User: The target is a transposase from Bacillales, possibly a single domain of it: MPEQELEFRGINRKHLGMYFEELGGKQMTDDFPYVYKSNEWCGAIVREEELSITSTFKVNSVHIRFNASDDMTLKELIKNYRVKTRRIGG
The starting binder is a nanobody of 120 residues: QLQLVESGGGLVQAGGSMRLSCAASGTISDYVVGWHRQAPGKQRELVARINSYGTDYDDSVKGRFTISRDNTKNTVYLQMNSLKVEDTAVYYCAADDNYSAVAVGEWEYWGQGTQVTVSS

In silico complex, binder last:
């Protein structure tokens, strides 16, 4: 089963979960890992932690595991998810 | 395409306050915006960032600096209080459409910088 893990910074797990729901996923768990499932894919918010960018600058970091029925579905899921995490103006 | 222009820098005595402005040529609400600074002989460093989900600060400025955004004016501010001599630097405004941008190389749009000099 194709799988990929990605890291998202500066966005909390609650908003990252909402993006899975906007893509049609249903929340299956109420704690880490927060699992969102659809017929062809699964997204899991595995952990949320503080990431040190420098010794004096820290940001929120969320690790998400993506699974899908095949490679094409996985690529499409990640593409659509990244649109949610980017706000491209004009 | 997005243009950023910093203003508000100048000379200030230690303990004083100053507000920097970053005026954008277009809609800023969809961007993460960061204030960076570069002291003489030092590398450019991120000191504050703001996106739709919150703000993050360098430890050296927490409690003294506040980043804020006015979407109606497409302007981001850096309010700097209790200024110290070590805050002396050129301050740069930067923006990126990827809300995860943090590292200096991840920012697509940059202003020209405004000098802040804190005298003792």
Where is the site?

Model: It takes in the target's stretch from Glu7 to Asn12, helical His15 and Tyr19, a strand and loop region from Ile53 to Val59, and Lys84 to Arg87, where a helix gives way to a loop. Numbering is sequential along each chain, with no antibody scheme. All structures and changes in binding here are computed, not measured.

User: What does R49K do in the binder's CDR2?

Model: The calculation disfavors it. Lysine keeps the positive charge but has fewer hydrogen-bond donors than arginine. Neither this design nor the starting one is placed reliably on the target, so contacts cannot explain the difference.

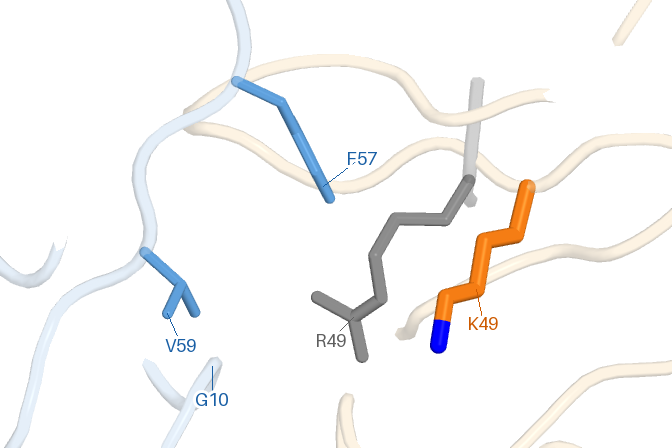
R49K, with the old side chain in gray, the new one in orange, and target residues Gly10, Phe57 and Val59 in blue. Throughout, dashed lines are the polar contacts of just the one model drawn; the text follows the consensus of the predictions, so the two can differ.

User: And S100D, in CDR3?

Model: Predicted affinity is lower than for the starting design. A small hydroxyl becomes a negative carboxylate, but the binding geometry is too uncertain to show what it meets.

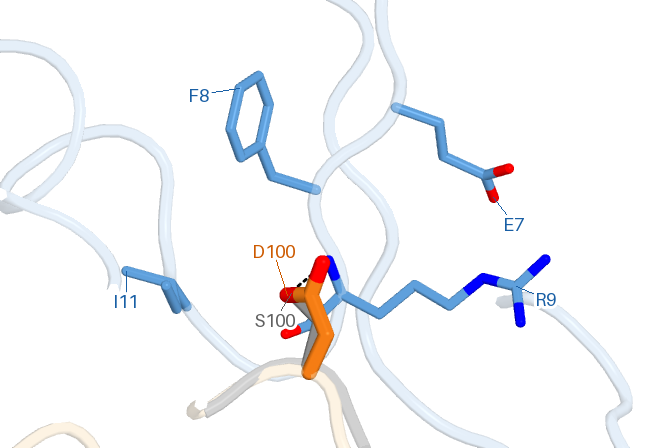
S100D beside the target's Glu7, Phe8, Arg9 and Ile11.

User: How does D56N in CDR2 fare?

Model: It is about level by the score and is not kept. It removes a charge while preserving shape, and the nanobody's placement remains unresolved.

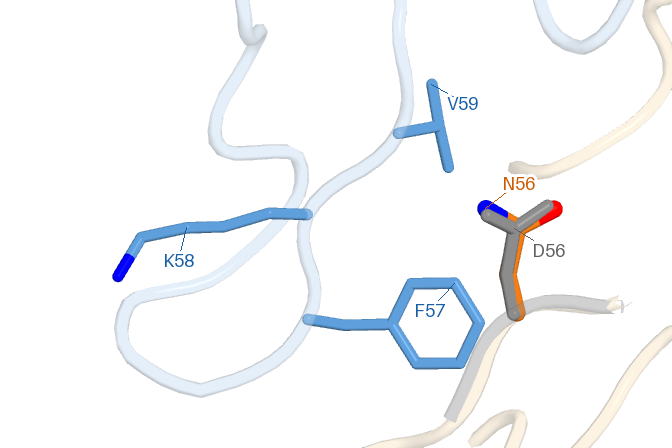
D56N with target residues Phe57, Lys58 and Val59.

User: What if D56N is paired with A103G in CDR3?

Model: Predicted affinity is again about the same. Glycine drops a methyl group and allows more backbone flexibility, but no dependable binding mode emerges. The starting design remains the current lead.

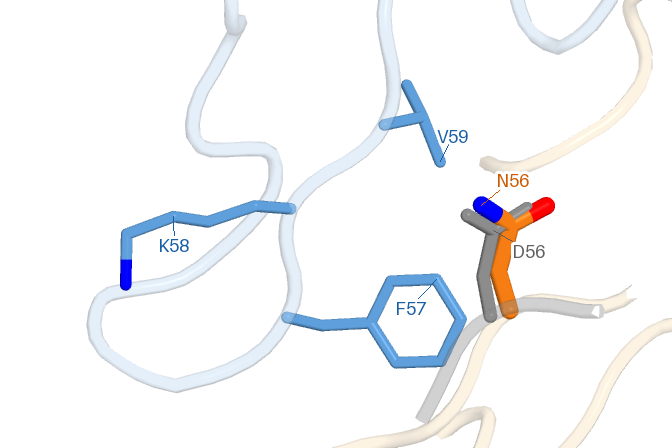
D56N from the paired design, near the target's Phe57, Lys58 and Val59.

User: What about Y53S in CDR2?

Model: The calculation strongly favors it, and it becomes the current lead. The nanobody now has a well-defined position, with its Ser53 resting against the target's Ile11 and His15 and hydrogen bonding to the backbone of target Asn12. The tyrosine ring may have been too bulky here, whereas serine offers a hydroxyl at close range.

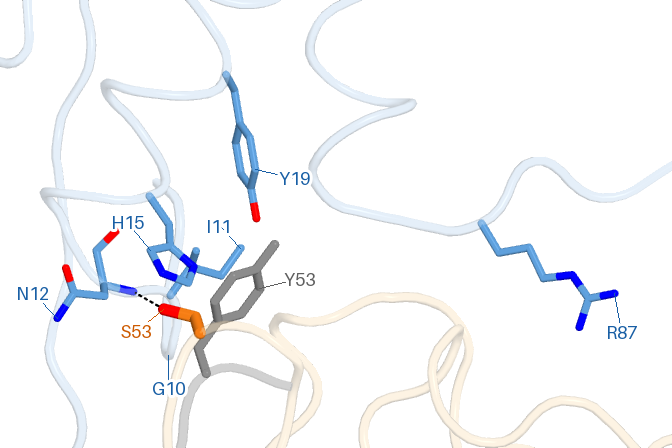
Y53S among target residues including Ile11, Asn12 and His15.

User: From there, what do S52T and S53G do together?

Model: Predicted affinity is far lower, and the complex is no longer modelled with confidence. In the current lead, binder Ser52 only grazes target His15. Threonine adds a branch there, while glycine removes the neighboring serine side chain and loosens CDR2. Either could be responsible.

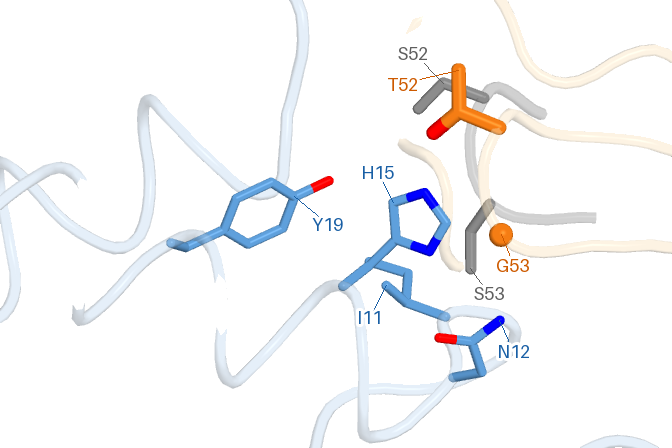
S52T and S53G with the target's Ile11, Asn12, His15 and Tyr19.

User: And S52L with D56Y?

Model: This design is far inferior by the score. Binder Asp56 lies against the target's Phe57 and Val59 in the current lead, but the variant has no trustworthy placement. Both mutations add bulk to CDR2, so crowding is plausible, though their effects cannot be separated.

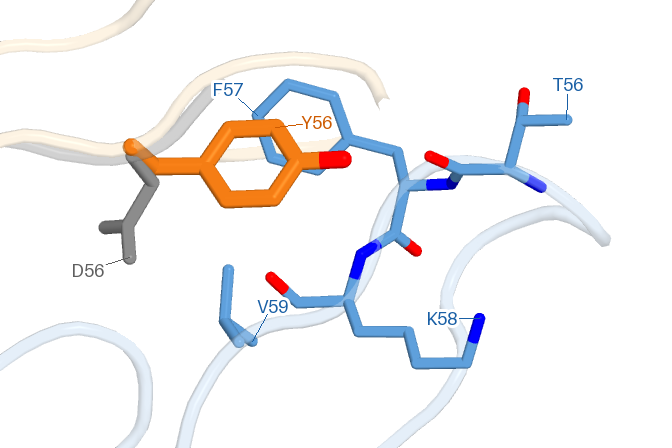
D56Y laid onto the earlier design's pose, beside target residues Thr56 to Val59.

User: What does D56N alone do now that the binder has Ser53?

Model: Predicted affinity is higher, and the mutation joins the current lead. Binder Asn56 touches the same target residues as the aspartate, Phe57 and Val59. A neutral amide probably costs less to bury against these hydrophobic side chains than a charge does. Its earlier lack of effect suggests that the benefit needs an established interface.

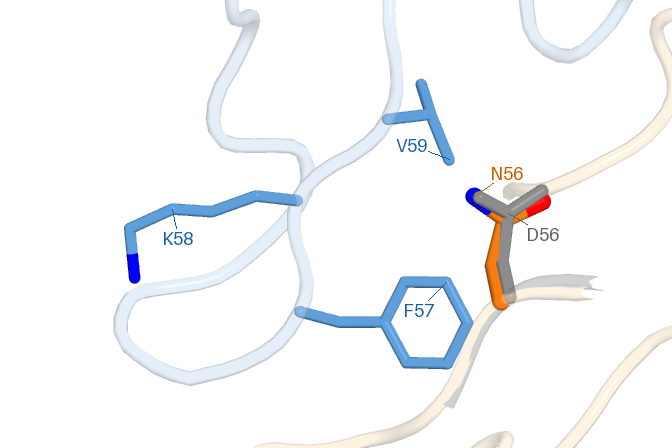
D56N next to the target's Phe57, Lys58 and Val59.

User: How about D97E in CDR3?

Model: It is disfavored by the calculation. Binder Asp97 engages target Arg87 through packing, a salt bridge and a hydrogen bond between backbones. Glutamate loses these and merely brushes target Arg86. Since the charge is unchanged, the extra length seems to spoil the fit.

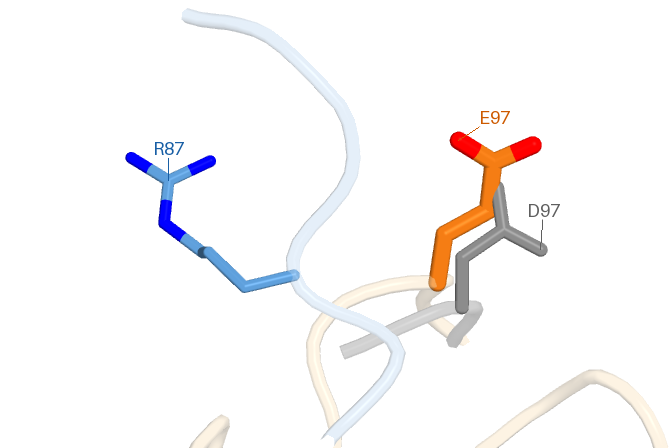
D97E with target Arg87.

User: What happens with R49W and D97Q?

Model: Predicted affinity is much lower, with no clear binding mode. In the current lead, binder Arg49 hydrogen bonds to the backbone of target Gly10 and leans on target Phe57. Tryptophan puts a rigid ring there, while glutamine removes the charge that pairs with target Arg87. Both may contribute.

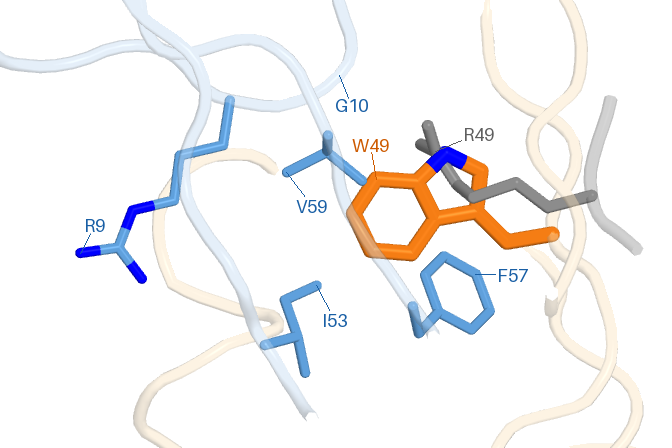
R49W amid target residues including Gly10, Ile53 and Phe57.

User: And S52F by itself?

Model: It is inferior by the score. The ring sits against the target's His15 and Tyr19, which serine hardly reaches. Salt bridges also appear from binder Asp30 to target Arg87 and from binder Asp97 to target Arg86, while binder Arg49 loses contact with target Phe57. That loss may matter, but the contacts do not clearly explain the result.

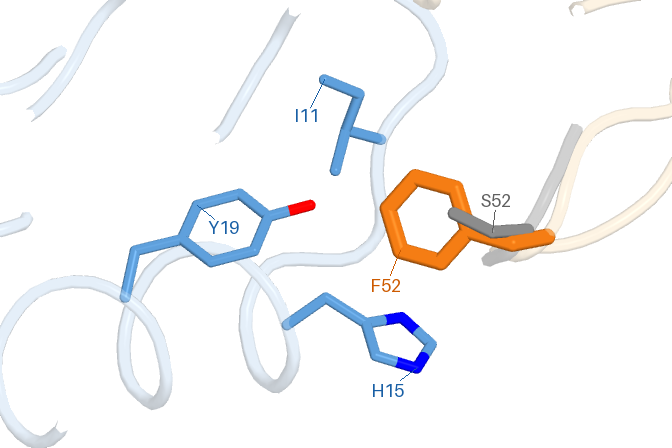
S52F near the target's Ile11, His15 and Tyr19.

User: What do N98D and S100Q do in CDR3?

Model: The calculation favors the pair, and both enter the current lead. Binder Asp98 keeps the asparagine's contact with target Arg86 and adds a salt bridge to it. Binder Gln100, like the serine, touches target Arg9 and hydrogen bonds to its backbone, but also reaches the target's Phe8 and Ile11. Charge pairing and longer reach could each help, and neither is tested alone.

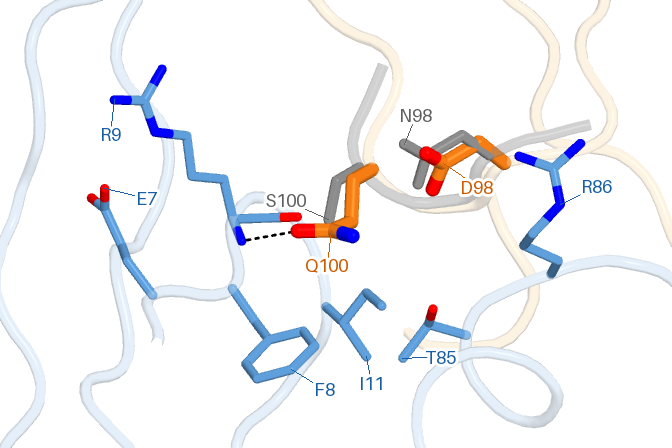
N98D and S100Q with target residues including Phe8, Arg9, Ile11 and Arg86.

User: What about D98Q next?

Model: Predicted affinity is far lower, and the nanobody's position becomes uncertain. Glutamine cannot make the aspartate's salt bridge to target Arg86. Neutral asparagine does allow a defined complex in earlier designs, so added length may matter as well as lost charge.

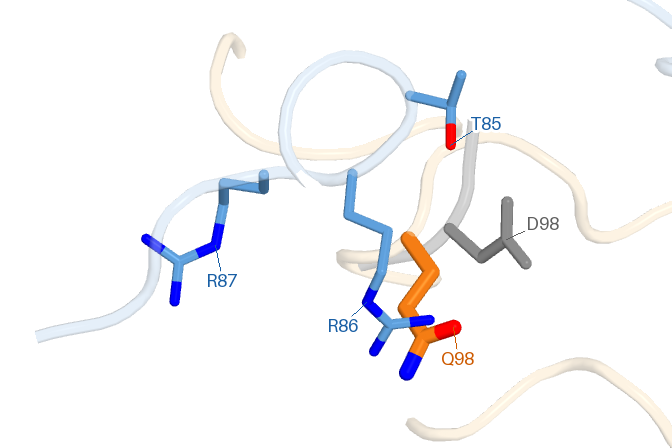
D98Q superimposed on the earlier design's pose, with the target's Thr85, Arg86 and Arg87.

User: How does D30E in CDR1 compare?

Model: It roughly ties by the score, so the binder keeps Asp30. Both side chains contact target Arg87, and glutamate adds a salt bridge to it. The longer chain's flexibility may offset that gain.

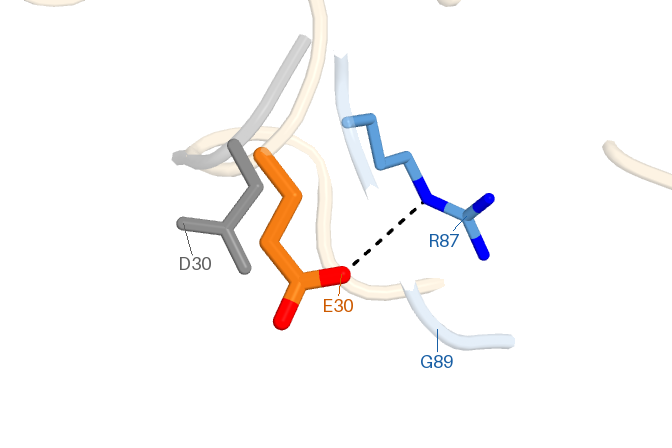
D30E beside target residues Arg87 and Gly89.

User: And D58Y in CDR2 with Y99R in CDR3?

Model: The calculation strongly disfavors them and gives no reliable complex. In the current lead, binder Asp58 hydrogen bonds to target Thr56 and contacts it and Phe57. Binder Tyr99 nestles against the target's Ile11, Thr85, Arg86 and Arg87, sharing a backbone hydrogen bond with Thr85. Arginine might be repelled by that positive patch, but the new bulk at binder position 58 could also be responsible.

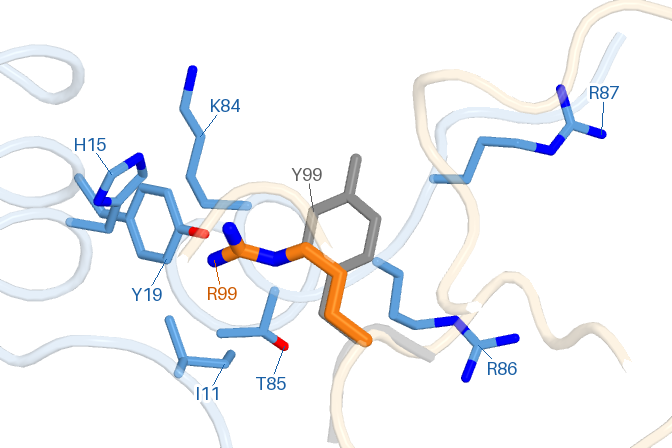
Y99R overlaid on the earlier design's pose, near the target's Ile11 and Lys84 to Arg87.

User: What about D58S and Y99W at those positions?

Model: This design is much inferior by the score. Binder Ser58 still touches target Phe57 but loses the packing and hydrogen bond with Thr56. Binder Trp99 keeps target Ile11 and the backbone bond to Thr85, yet no longer packs along Thr85 to Arg87. Elsewhere, the binder's Arg49, Ser53 and Asp59 lose packing with the target's Gly10, Asn12 and Thr56, respectively. One or both mutations seem to loosen the wider interface.

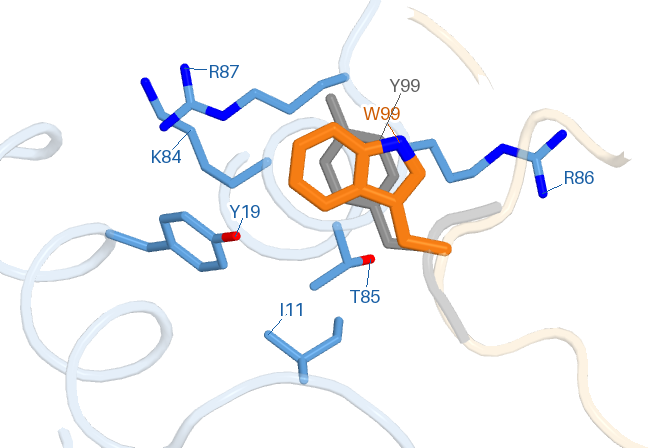
Y99W with target residues Ile11, Tyr19 and Lys84 to Arg87.

User: What does R49V do?

Model: Predicted affinity is much lower, and no convincing placement remains. Binder Arg49 spans the target's Gly10 and Phe57, hydrogen bonding to the glycine backbone. Valine has neither that reach nor a side-chain donor. Since lysine also falls short, although in the starting design, the guanidinium group probably offers more than charge.

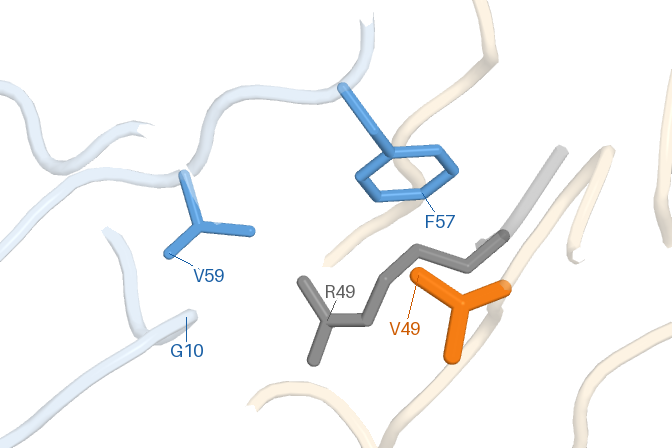
R49V near the target's Gly10, Phe57 and Val59.

User: And D30W with Y57N?

Model: The pair is heavily disfavored by the calculation, leaving the binding mode undefined. Tryptophan replaces a small acid next to target Arg87. Binder Tyr57 only skims the target's Thr56 and Phe57, but its ring might support the shape of CDR2. The loss cannot be assigned to either mutation.

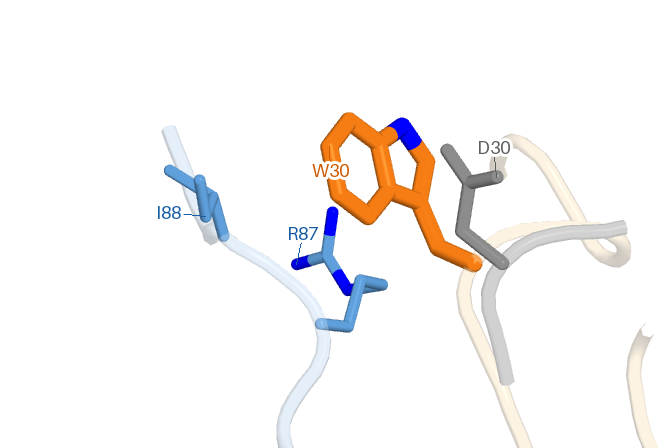
D30W placed on the earlier design's pose, beside target residues Arg87 and Ile88.

User: Which design is best overall?

Model: The one carrying Y53S, D56N, N98D and S100Q, which has a confidently modelled interface and far higher predicted affinity than the start.
Its sequence is: QLQLVESGGGLVQAGGSMRLSCAASGTISDYVVGWHRQAPGKQRELVARINSSGTNYDDSVKGRFTISRDNTKNTVYLQMNSLKVEDTAVYYCAADDDYQAVAVGEWEYWGQGTQVTVSS

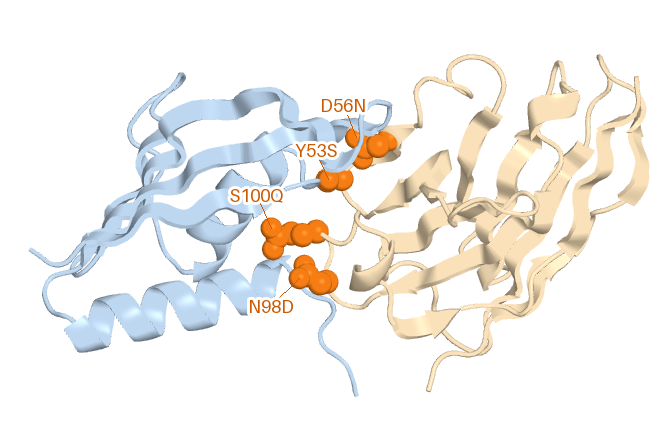
The whole final complex, with the target in pale blue, the binder in pale orange and the side chains that differ from the start as orange spheres.

User: What does this target want from a binder?

Model: In the binder's CDR2, the predictions favor a small serine at 53 against the target's Asn12 and His15, a neutral amide at 56 against its Phe57 and Val59, and arginine at 49 reaching its Gly10 backbone. In CDR3, they favor short acids at 97 and 98, paired with the target's Arg87 and Arg86.

The binder's Asp58, Tyr99 and Gln100 supply hydrogen bonds and packing, though the evidence for them comes from paired mutations. Other modelled contacts are untested: binder Leu46 and Val102 cover target Phe57, binder Tyr31 and Asn51 hydrogen bond to target Arg87 and Gly10, and binder Asp59 pairs with target Lys58.

The predictions argue against the aromatic rings tried at binder positions 52 and 53, longer side chains at 97 and 98, and replacing Arg49. Close fit appears to matter as much as charge, since an added salt bridge does not always raise predicted affinity.